Target, Glutaredoxin 1: MMIEIYGKTQCPFCDKAKQLCEREGLDFVYKQLDTDFTREDLFEQFPGARTFPQIKFDGENIGGYTELVAKLES

Starting binder, an antibody Fv: VH: QVQLVQSGAEVKKPGASVKVSCKAFGYTFTDYHMHWVRQAPGQGLEWVGWIRPNDGGTNYAQKFQGRVTMTRDTSISTAYMELSRLRSDDTAVYYCARTKTRRLHIDIWGQGTMVTVSS VL: DIQMTQSPSSVSASVGDRVTIACRASESIVTLLNWYQQRPGKAPQLLIYAASKLQSGVPSRFSGSGSGTDFTLTINSLQPEDFATYYCQQYDLDPFTFGGGTKLEIK

Co-folded model of the target and the binder:
């Protein structure tokens, strides 16, 4: 299982996504806007994205924190 | 049948430590995370922290940081909570409770361990 | 920390009544909320998880609703075994926090 969190600074839901992965002991990678990717990269990888975080679950775009919660509860 | 069985009641003096055990039955211990929650007599519920039995990772509520240590022994499916420098306001029933790794919610509780701190 | 405010603190009701209990979070917890029943001298027992999902073995007269900050537990057609204390609890963010409880007493 691989979770990729695309986030930014000053992002409460990004912090919640990290904490959720840490609490659940899940393997994840946190990618930081303007360090690990650009806004152009984000829009190319996540068409239609309007918010942070953007999350890949095993390579698949699933949306943000709410969608990660739903995925893990299923 | 799934159950969590805790060690017996303890009476301690202020300044002492207590170590409560929680043995898991009827499921794979390392598949579930363990929480500790306490309840003072006549009061509500207060979260102490969690431990992941698989790798021993922990997180504690700030008020217990520096006084609580949670450990486990996976060979006997047992979680432990040790609380040091006990005070009279630590008198409570201490519960262990499990969560599923992928379900996030607590579903099963131990029977509780009464810890009484009195001079 | 996320504060959980539960109301009322107590309620008197009769067998057969419908009772609702409210729980409010100080910030959004999405749907990450449990409801527990606790009988005197016993450990809490899970009734509802994820705000609205009924735990296996729990009677269908129990239901939960809400999302975000406002949540409700409903007990339809109270039975004698339902007189207990009920707690809500969020599991969105550490530390996990509980409501203050609602004691349901026989009228």
């Amino acid at each position: 299982m691989m979770i990729e969190i695309y986030g930014k600074t000053q992002c409460p839901f990004c912090d919640k996504a990290k904490q959720l992965c840490e609490r659940e002991g899940l393997d994840f990678v946190y990618k930081q806007l303007d360090t690990d990717f650009t806004r152009e990269d984000l829009f190319e990888q996540f068409p239609g994205a309007r918010t942070f975080p953007q999350i890949k679950f095993d390579g698949e775009n699933i949306g943000g924190y709410t969608e990660l919660v739903a995925k893990l509860e299923s | 049948q799934v159950q969590l069985v805790q060690s017996g009641a303890e009476v301690k003096k202020p300044g002492a430590s207590v170590k409560v055990s929680c043995k898991a039955f009827g499921y794979t211990f390392t598949d579930y995370h363990m929480h500790w929650v306490r309840q003072a007599p006549g009061q509500g519920l207060e979260w102490v922290g969690w431990i992941r039995p698989n790798d021993g990772g922990t997180n504690y509520a700030q008020k217990f940081q520096g006084r609580v240590t949670m450990t486990r022994d996976t060979s006997i499916s047992t979680a432990y909570m040790e609380l040091s420098r006990l005070r009279s306001d630590d008198t409570a029933v201490y519960y262990c409770a499990r969560t599923k790794t992928r379900r996030l919610h607590i579903d099963i509780w131990g029977q509780g361990t009464m810890v009484t701190v009195s001079s | 920390d996320i504060q959980m405010t539960q109301s009322p603190s107590s309620v008197s009701a009769s067998v057969g009544d419908r009772v609702t209990i409210a729980c409010r979070a100080s910030e959004s917890i999405v749907t990450l909320l449990n409801w527990y029943q606790q009988r005197p001298g016993k450990a809490p027992q899970l009734l509802i998880y994820a705000a609205s999902k009924l735990q296996s073995g729990v009677p269908s007269r129990f239901s939960g609703s809400g999302s975000g900050t406002d949540f409700t537990l409903t007990i339809n057609s109270l039975q004698p075994e339902d007189f207990a204390t009920y707690y809500c609890q969020q599991y969105d963010l550490d530390p996990f926090t509980f409501g203050g409880g609602t004691k349901l007493e026989i009228k």

The site is mostly helical. One stretch of the target presents Phe13, Lys16, Gln19, Leu20, Glu22, Arg23 and Glu24, and another presents Tyr65, Thr66, Val69, Lys71, Leu72 and Glu73. Strand residue Phe57 and loop residues Met1, Gly25 and Leu26 complete it.

All structures and binding effects here are computed, not measured. Numbering is sequential along each chain, and the starting binder is the first running best.

## Round 1

Is complex formation favoured or disfavoured by lysine in place of heavy-chain Arg52, in CDR-H2?

Result: Strongly disfavoured, by prediction. Arginine hydrogen-bonds to the backbone of target Glu22 and rests against Gly25, whereas the lysine variant cannot be placed reliably. Positive charge alone seems no substitute for arginine's flat guanidinium group.

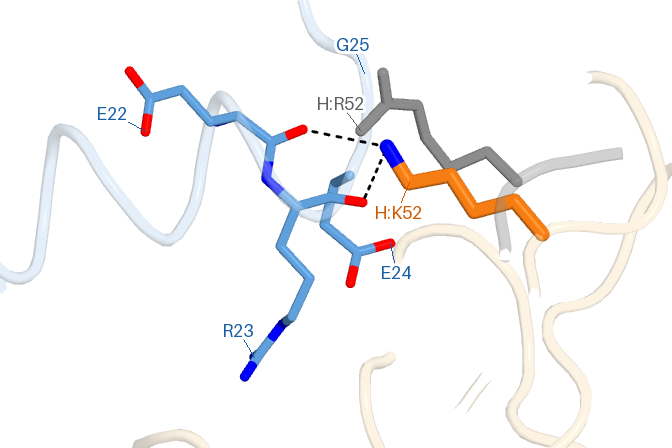
Heavy-chain Arg52 (gray) and its lysine replacement (orange), with target Glu22, Arg23, Glu24 and Gly25 (blue). Only one of the repeated predictions is pictured each time, with dashes for its possible hydrogen bonds; the discussion ignores those that don't recur across predictions.

## Round 2

Does the variant with tyrosine in place of heavy-chain Leu104, in CDR-H3, lose affinity?

Result: Yes, predicted affinity falls. Leucine nestles against target Leu20, Glu24 and Glu73. A phenol ring may fit poorly there, though no dependable structure emerges to check this.

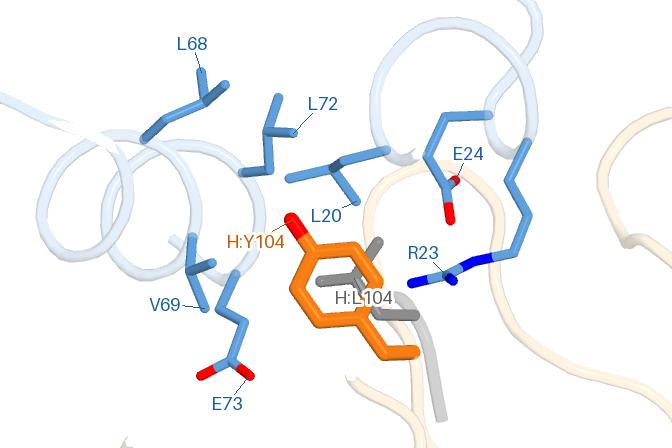
Tyrosine in place of heavy-chain Leu104, near target Leu20, Glu24 and Glu73.

## Round 3

Does leucine in place of heavy-chain His33, in CDR-H1, impair binding?

Result: No; modelled binding is left intact. Histidine hydrogen-bonds to the target's Arg23 backbone and touches Glu24. Leucine simply leans on Arg23, while heavy-chain Arg52 picks up a bond to that backbone, perhaps compensating. His33 stays.

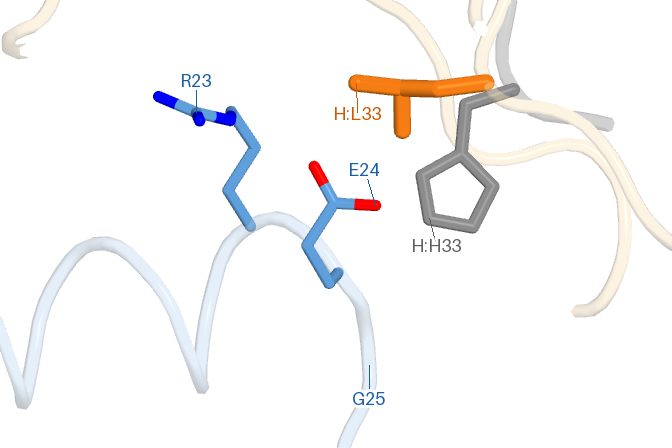
Leucine in place of heavy-chain His33, with target Arg23, Glu24 and Gly25.

## Round 4

Does isoleucine in place of heavy-chain Thr101, in CDR-H3, leave binding better or worse than the running best?

Result: Better, as computed, and the mutation is kept. Both side chains only graze target Glu24, but the backbone of heavy-chain Arg102 gains a hydrogen bond to it. The benefit may be indirect, through the way the loop sits.

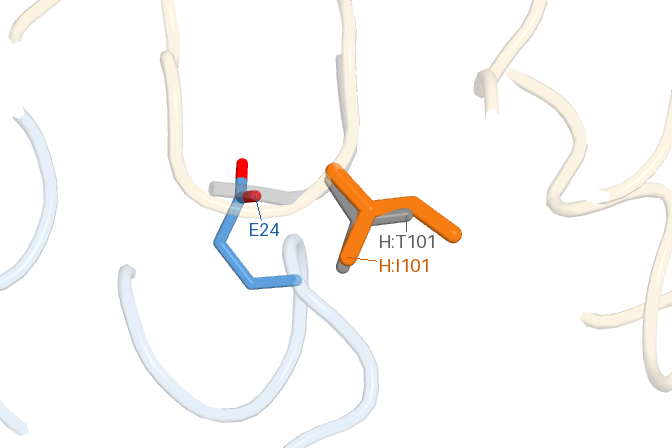
Isoleucine in place of heavy-chain Thr101, with target Glu24.

## Round 5

Is complex formation favoured or disfavoured by valine in place of light-chain Leu32, in CDR-L1?

Result: Disfavoured in the model. Both residues contact target Val69. Although contacts appear elsewhere, light-chain Glu27 loses its salt bridge to target Lys16, and light-chain Asp94 its packing against target Gln19. The shorter side chain may shift how the light chain settles.

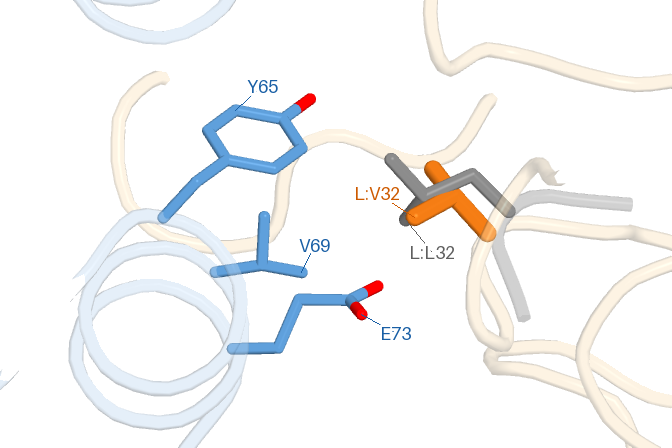
Valine in place of light-chain Leu32, with target Tyr65, Val69 and Glu73.

## Round 6

Does the variant with histidine in place of heavy-chain Thr99, in CDR-H3, lose affinity?

Result: No, it gains predicted affinity and becomes the running best. Threonine has no lasting contact with the target, while histidine lies against Arg23 and Glu24 and hydrogen-bonds to Glu24. Its polar ring apparently spans a gap that threonine cannot.

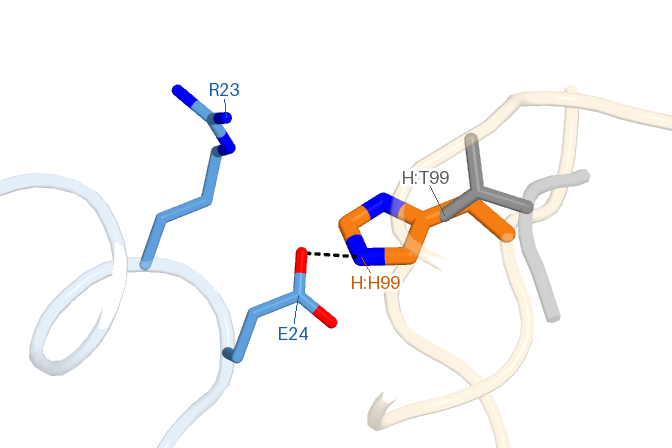
Histidine in place of heavy-chain Thr99, with target Arg23 and Glu24.

## Round 7

Does glutamine in place of light-chain Thr31, in CDR-L1, impair binding?

Result: No; computed binding holds steady. Threonine brushes target Glu73, and the longer glutamine adds only glancing contact with Val69 and Ala70, probably too little to matter. Thr31 stays.

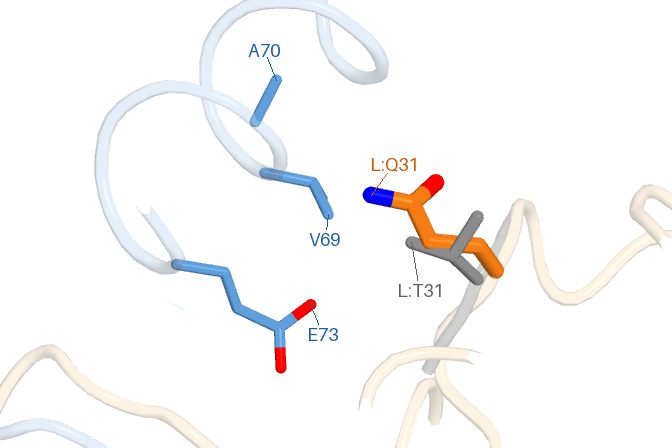
Glutamine in place of light-chain Thr31, with target Val69, Ala70 and Glu73.

## Round 8

Is binding better or worse with glutamine in place of light-chain Glu27, in CDR-L1?

Result: Neither; predicted binding is about equal. The neutral amide gives up the salt bridge to target Lys16, while light-chain Leu93 gains contact with that lysine. Either the bridge is worth little or the new packing offsets it. Glu27 stays.

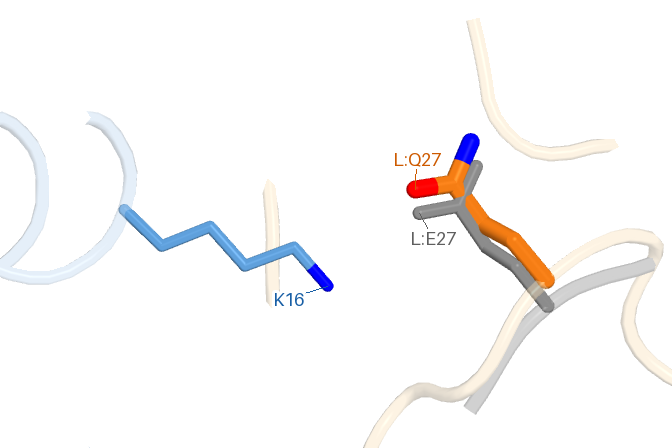
Glutamine in place of light-chain Glu27, with target Lys16.

## Round 9

With heavy-chain His99 now present, is complex formation favoured or disfavoured by valine in place of light-chain Leu32?

Result: Disfavoured again, by prediction. Valine still meets target Val69, heavy-chain Leu104 joins it there, and heavy-chain Arg103 bonds to the target's Leu72 backbone. These added contacts do not explain the loss.

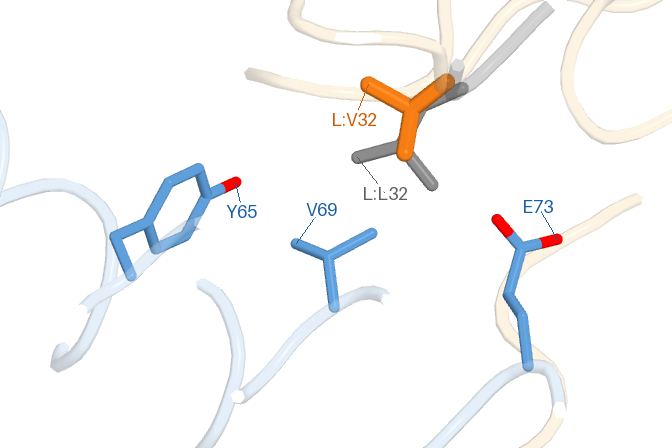
Valine in place of light-chain Leu32, beside target Tyr65, Val69 and Glu73.

## Round 10

Does the variant with isoleucine in place of light-chain Leu32 lose affinity?

Result: Yes, modelled affinity is lost, even though isoleucine touches target Tyr65 as well as Val69. Isoleucine and valine both branch next to the backbone, which suggests that leucine's shape matters beyond its size and hydrophobicity.

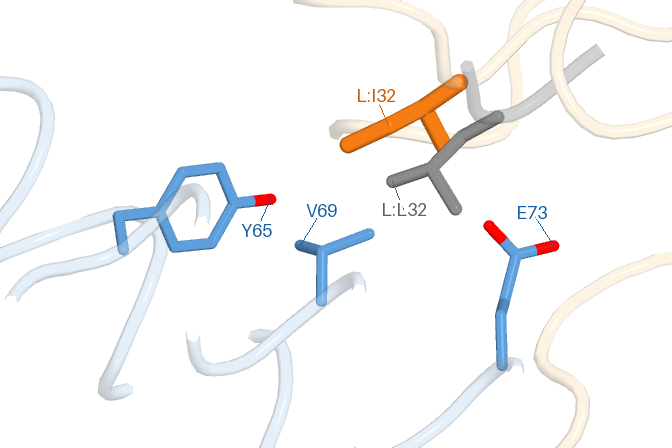
Isoleucine in place of light-chain Leu32, with target Tyr65, Val69 and Glu73.

## Round 11

Does glutamine in place of heavy-chain His33 impair binding?

Result: No; binding is expected to remain intact. Histidine by now bonds to the backbones of target Arg23 and Glu24 and rests on Glu24. Glutamine's amide keeps only the Arg23 bond. Together with the leucine result, this suggests a tolerant position. His33 stays.

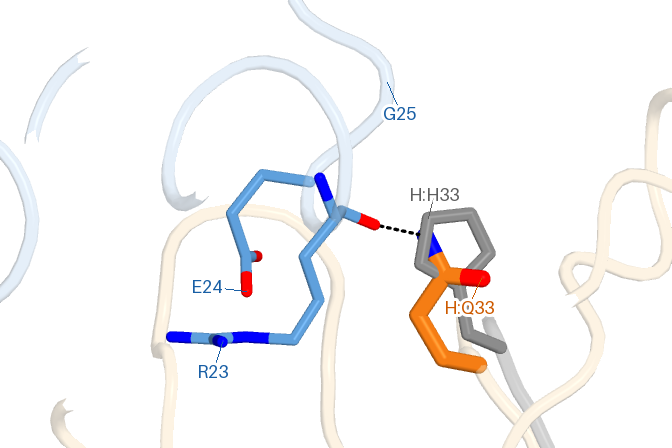
Glutamine in place of heavy-chain His33, with target Arg23, Glu24 and Gly25.

## Round 12

Does valine in place of light-chain Asp92, in CDR-L3, leave binding better or worse than the running best?

Result: Better in the prediction, so valine is carried forward. Aspartate's salt bridge to target Lys16 and hydrogen bond to Tyr65 disappear. Valine still lies against Lys16, and its backbone bonds to target Arg23.

Elsewhere, light-chain Val30 reaches target Phe13. Heavy-chain Arg102 and Arg103 engage target Leu72 and Glu73 as heavy-chain Leu104 releases them. Valine plausibly suits lysine's hydrocarbon stem, but the wider rearrangement may also contribute.

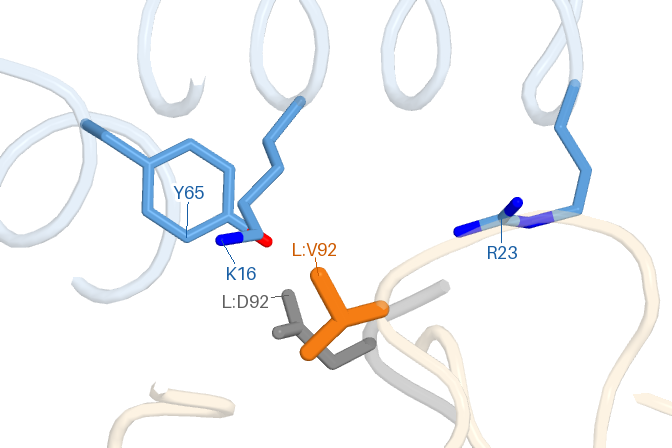
Valine in place of light-chain Asp92, with target Lys16, Arg23 and Tyr65.

## Round 13

Is complex formation favoured or disfavoured by arginine in place of heavy-chain Lys100, in CDR-H3?

Result: Neither; computed formation is essentially unaffected. Both residues are positive and only skim target Glu24, so the interface probably sees little difference. Lys100 stays.

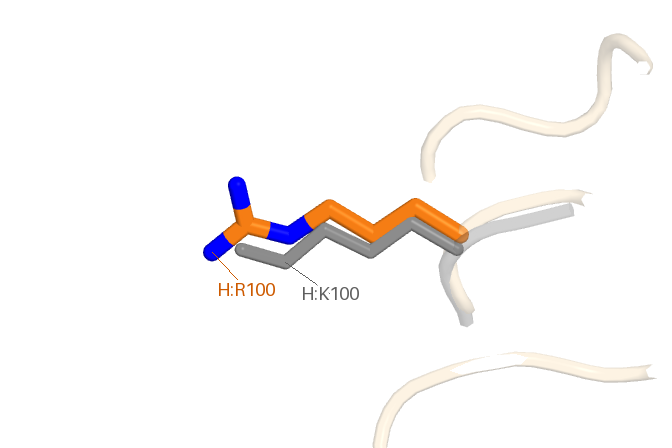
Arginine in place of heavy-chain Lys100, with no target residue near enough to draw.

## Round 14

Does the variant with isoleucine in place of heavy-chain Leu104 lose affinity?

Result: Yes, predicted affinity drops. Isoleucine keeps contact with target Leu20 but trades Glu24 for Glu73. Since both this isomer and the larger tyrosine fare worse, the space seems to fit leucine's particular shape.

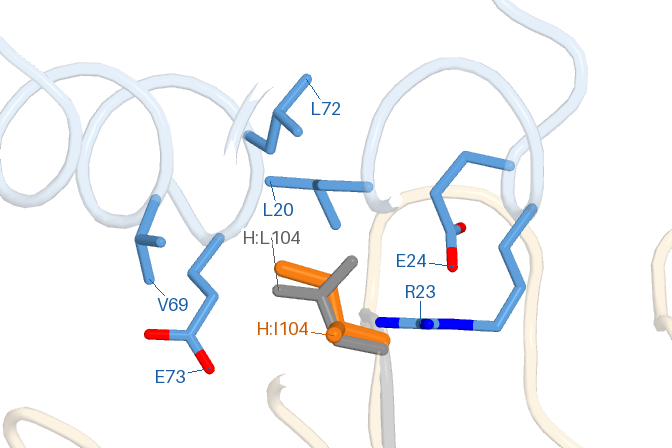
Isoleucine in place of heavy-chain Leu104, near target Leu20, Glu24 and Glu73.

## Round 15

Does asparagine in place of heavy-chain His99 impair binding?

Result: Yes, modelled binding is severely impaired. Histidine's hold on target Arg23 and Glu24 shrinks to a faint touch on Glu24. Hydrogen bonds also vanish between heavy-chain His33 and target Glu24, and between light-chain Ser28 and target Lys16. Asparagine is polar but seems to lack the ring's reach and packing surface.

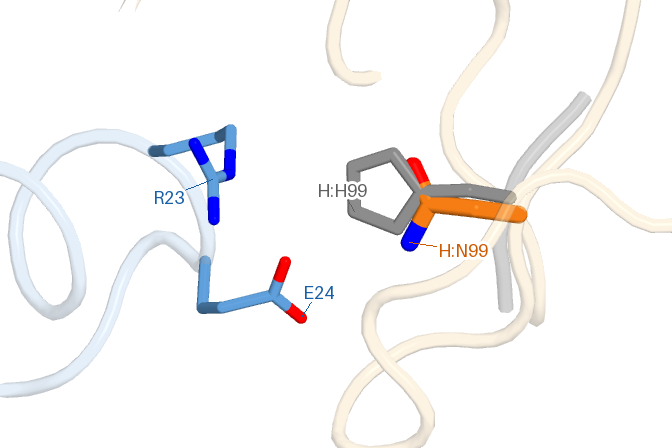
Asparagine in place of heavy-chain His99, with target Arg23 and Glu24.

## Round 16

Is binding better or worse with glutamate in place of light-chain Asp94, in CDR-L3?

Result: Far worse, as computed. The salt bridge to target Arg23 survives, but the packing and backbone hydrogen bond to Gln19 do not. Heavy-chain contacts shift too, with His33 leaving target Glu24 and Arg52 leaving target Gly25. Keeping the bridge with a longer acid may push the binder out of register.

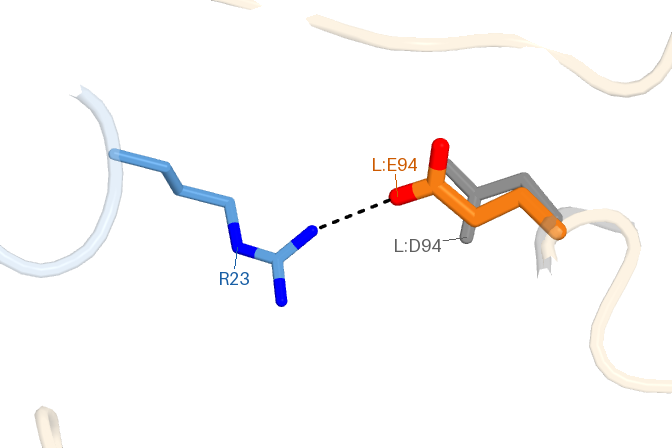
Glutamate in place of light-chain Asp94, with target Arg23 and the old binder overlaid on the new pose.

## Round 17

Is complex formation favoured or disfavoured by serine in place of heavy-chain His99?

Result: Disfavoured, by prediction. Serine makes no stable contact with the target. The supporting hydrogen bonds lost with asparagine go again, as does the one from light-chain Val92 to target Arg23. Like threonine and asparagine, serine appears too short.

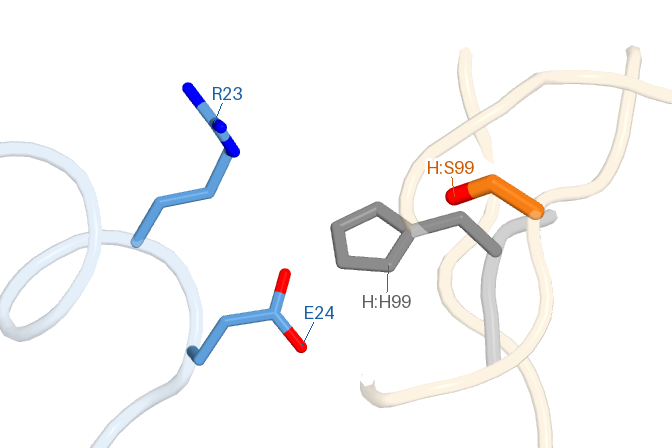
Serine in place of heavy-chain His99, with target Arg23 and Glu24.

## Round 18

Does the variant with tyrosine in place of heavy-chain Arg103, in CDR-H3, lose affinity?

Result: No, predicted affinity is preserved. Tyrosine keeps the hydrogen bond to the target's Glu73 backbone and adds packing there, while light-chain Lys53 forms a salt bridge with that glutamate. Light-chain Val92 gains contact with target Tyr65 but loses its bond to Arg23, so the changes may cancel. Arg103 stays.

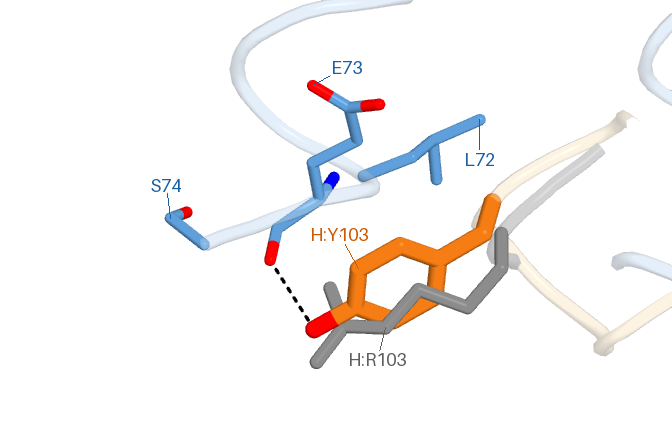
Tyrosine in place of heavy-chain Arg103, with target Leu72, Glu73 and Ser74.

## What the target wants

The best design overall comes from round 12: VH: QVQLVQSGAEVKKPGASVKVSCKAFGYTFTDYHMHWVRQAPGQGLEWVGWIRPNDGGTNYAQKFQGRVTMTRDTSISTAYMELSRLRSDDTAVYYCARHKIRRLHIDIWGQGTMVTVSS VL: DIQMTQSPSSVSASVGDRVTIACRASESIVTLLNWYQQRPGKAPQLLIYAASKLQSGVPSRFSGSGSGTDFTLTINSLQPEDFATYYCQQYVLDPFTFGGGTKLEIK

It carries histidine in place of heavy-chain Thr99, isoleucine in place of heavy-chain Thr101 and valine in place of light-chain Asp92. It is predicted to bind far better than the start, through a confidently modelled interface.

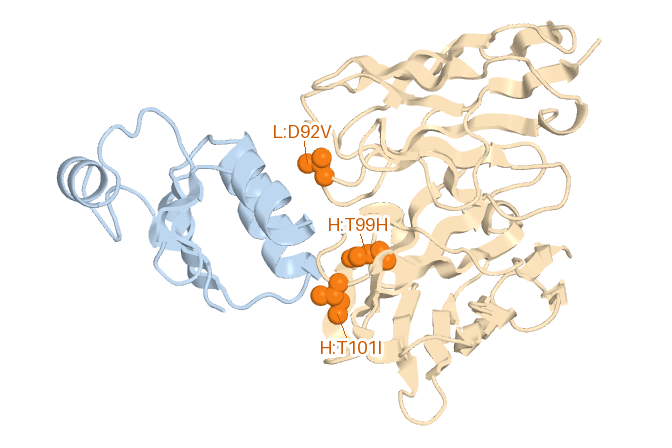
The whole final complex, with the target pale blue, the binder pale orange and the mutated side chains as orange spheres.

The predictions favour a binder that surrounds target Arg23 and Glu24. On the heavy chain, that means histidine at 99 to reach both, arginine at 52 to hold the neighbouring backbone, and leucine at 104 against target Leu20. Isoleucine at 101 helps, apparently indirectly. Heavy-chain Trp50 and light-chain Tyr91 and Phe96 also contact Arg23, though their importance is untested.

On the light chain, the predictions favour the short acid Asp94 between target Gln19 and Arg23, leucine at 32 on target Val69, and nonpolar valine over aspartate at 92 beside target Lys16. Heavy-chain positions 33, 100 and 103 and light-chain positions 27 and 31 tolerate the replacements tried, without gain.

The predictions argue against smaller residues at heavy-chain 99 and tyrosine at heavy-chain 104. They also warn against several swaps that look conservative: lysine at heavy-chain 52, isoleucine at heavy-chain 104, glutamate at light-chain 94, and valine or isoleucine at light-chain 32. At these positions, length and shape appear to matter even when charge or hydrophobicity is preserved.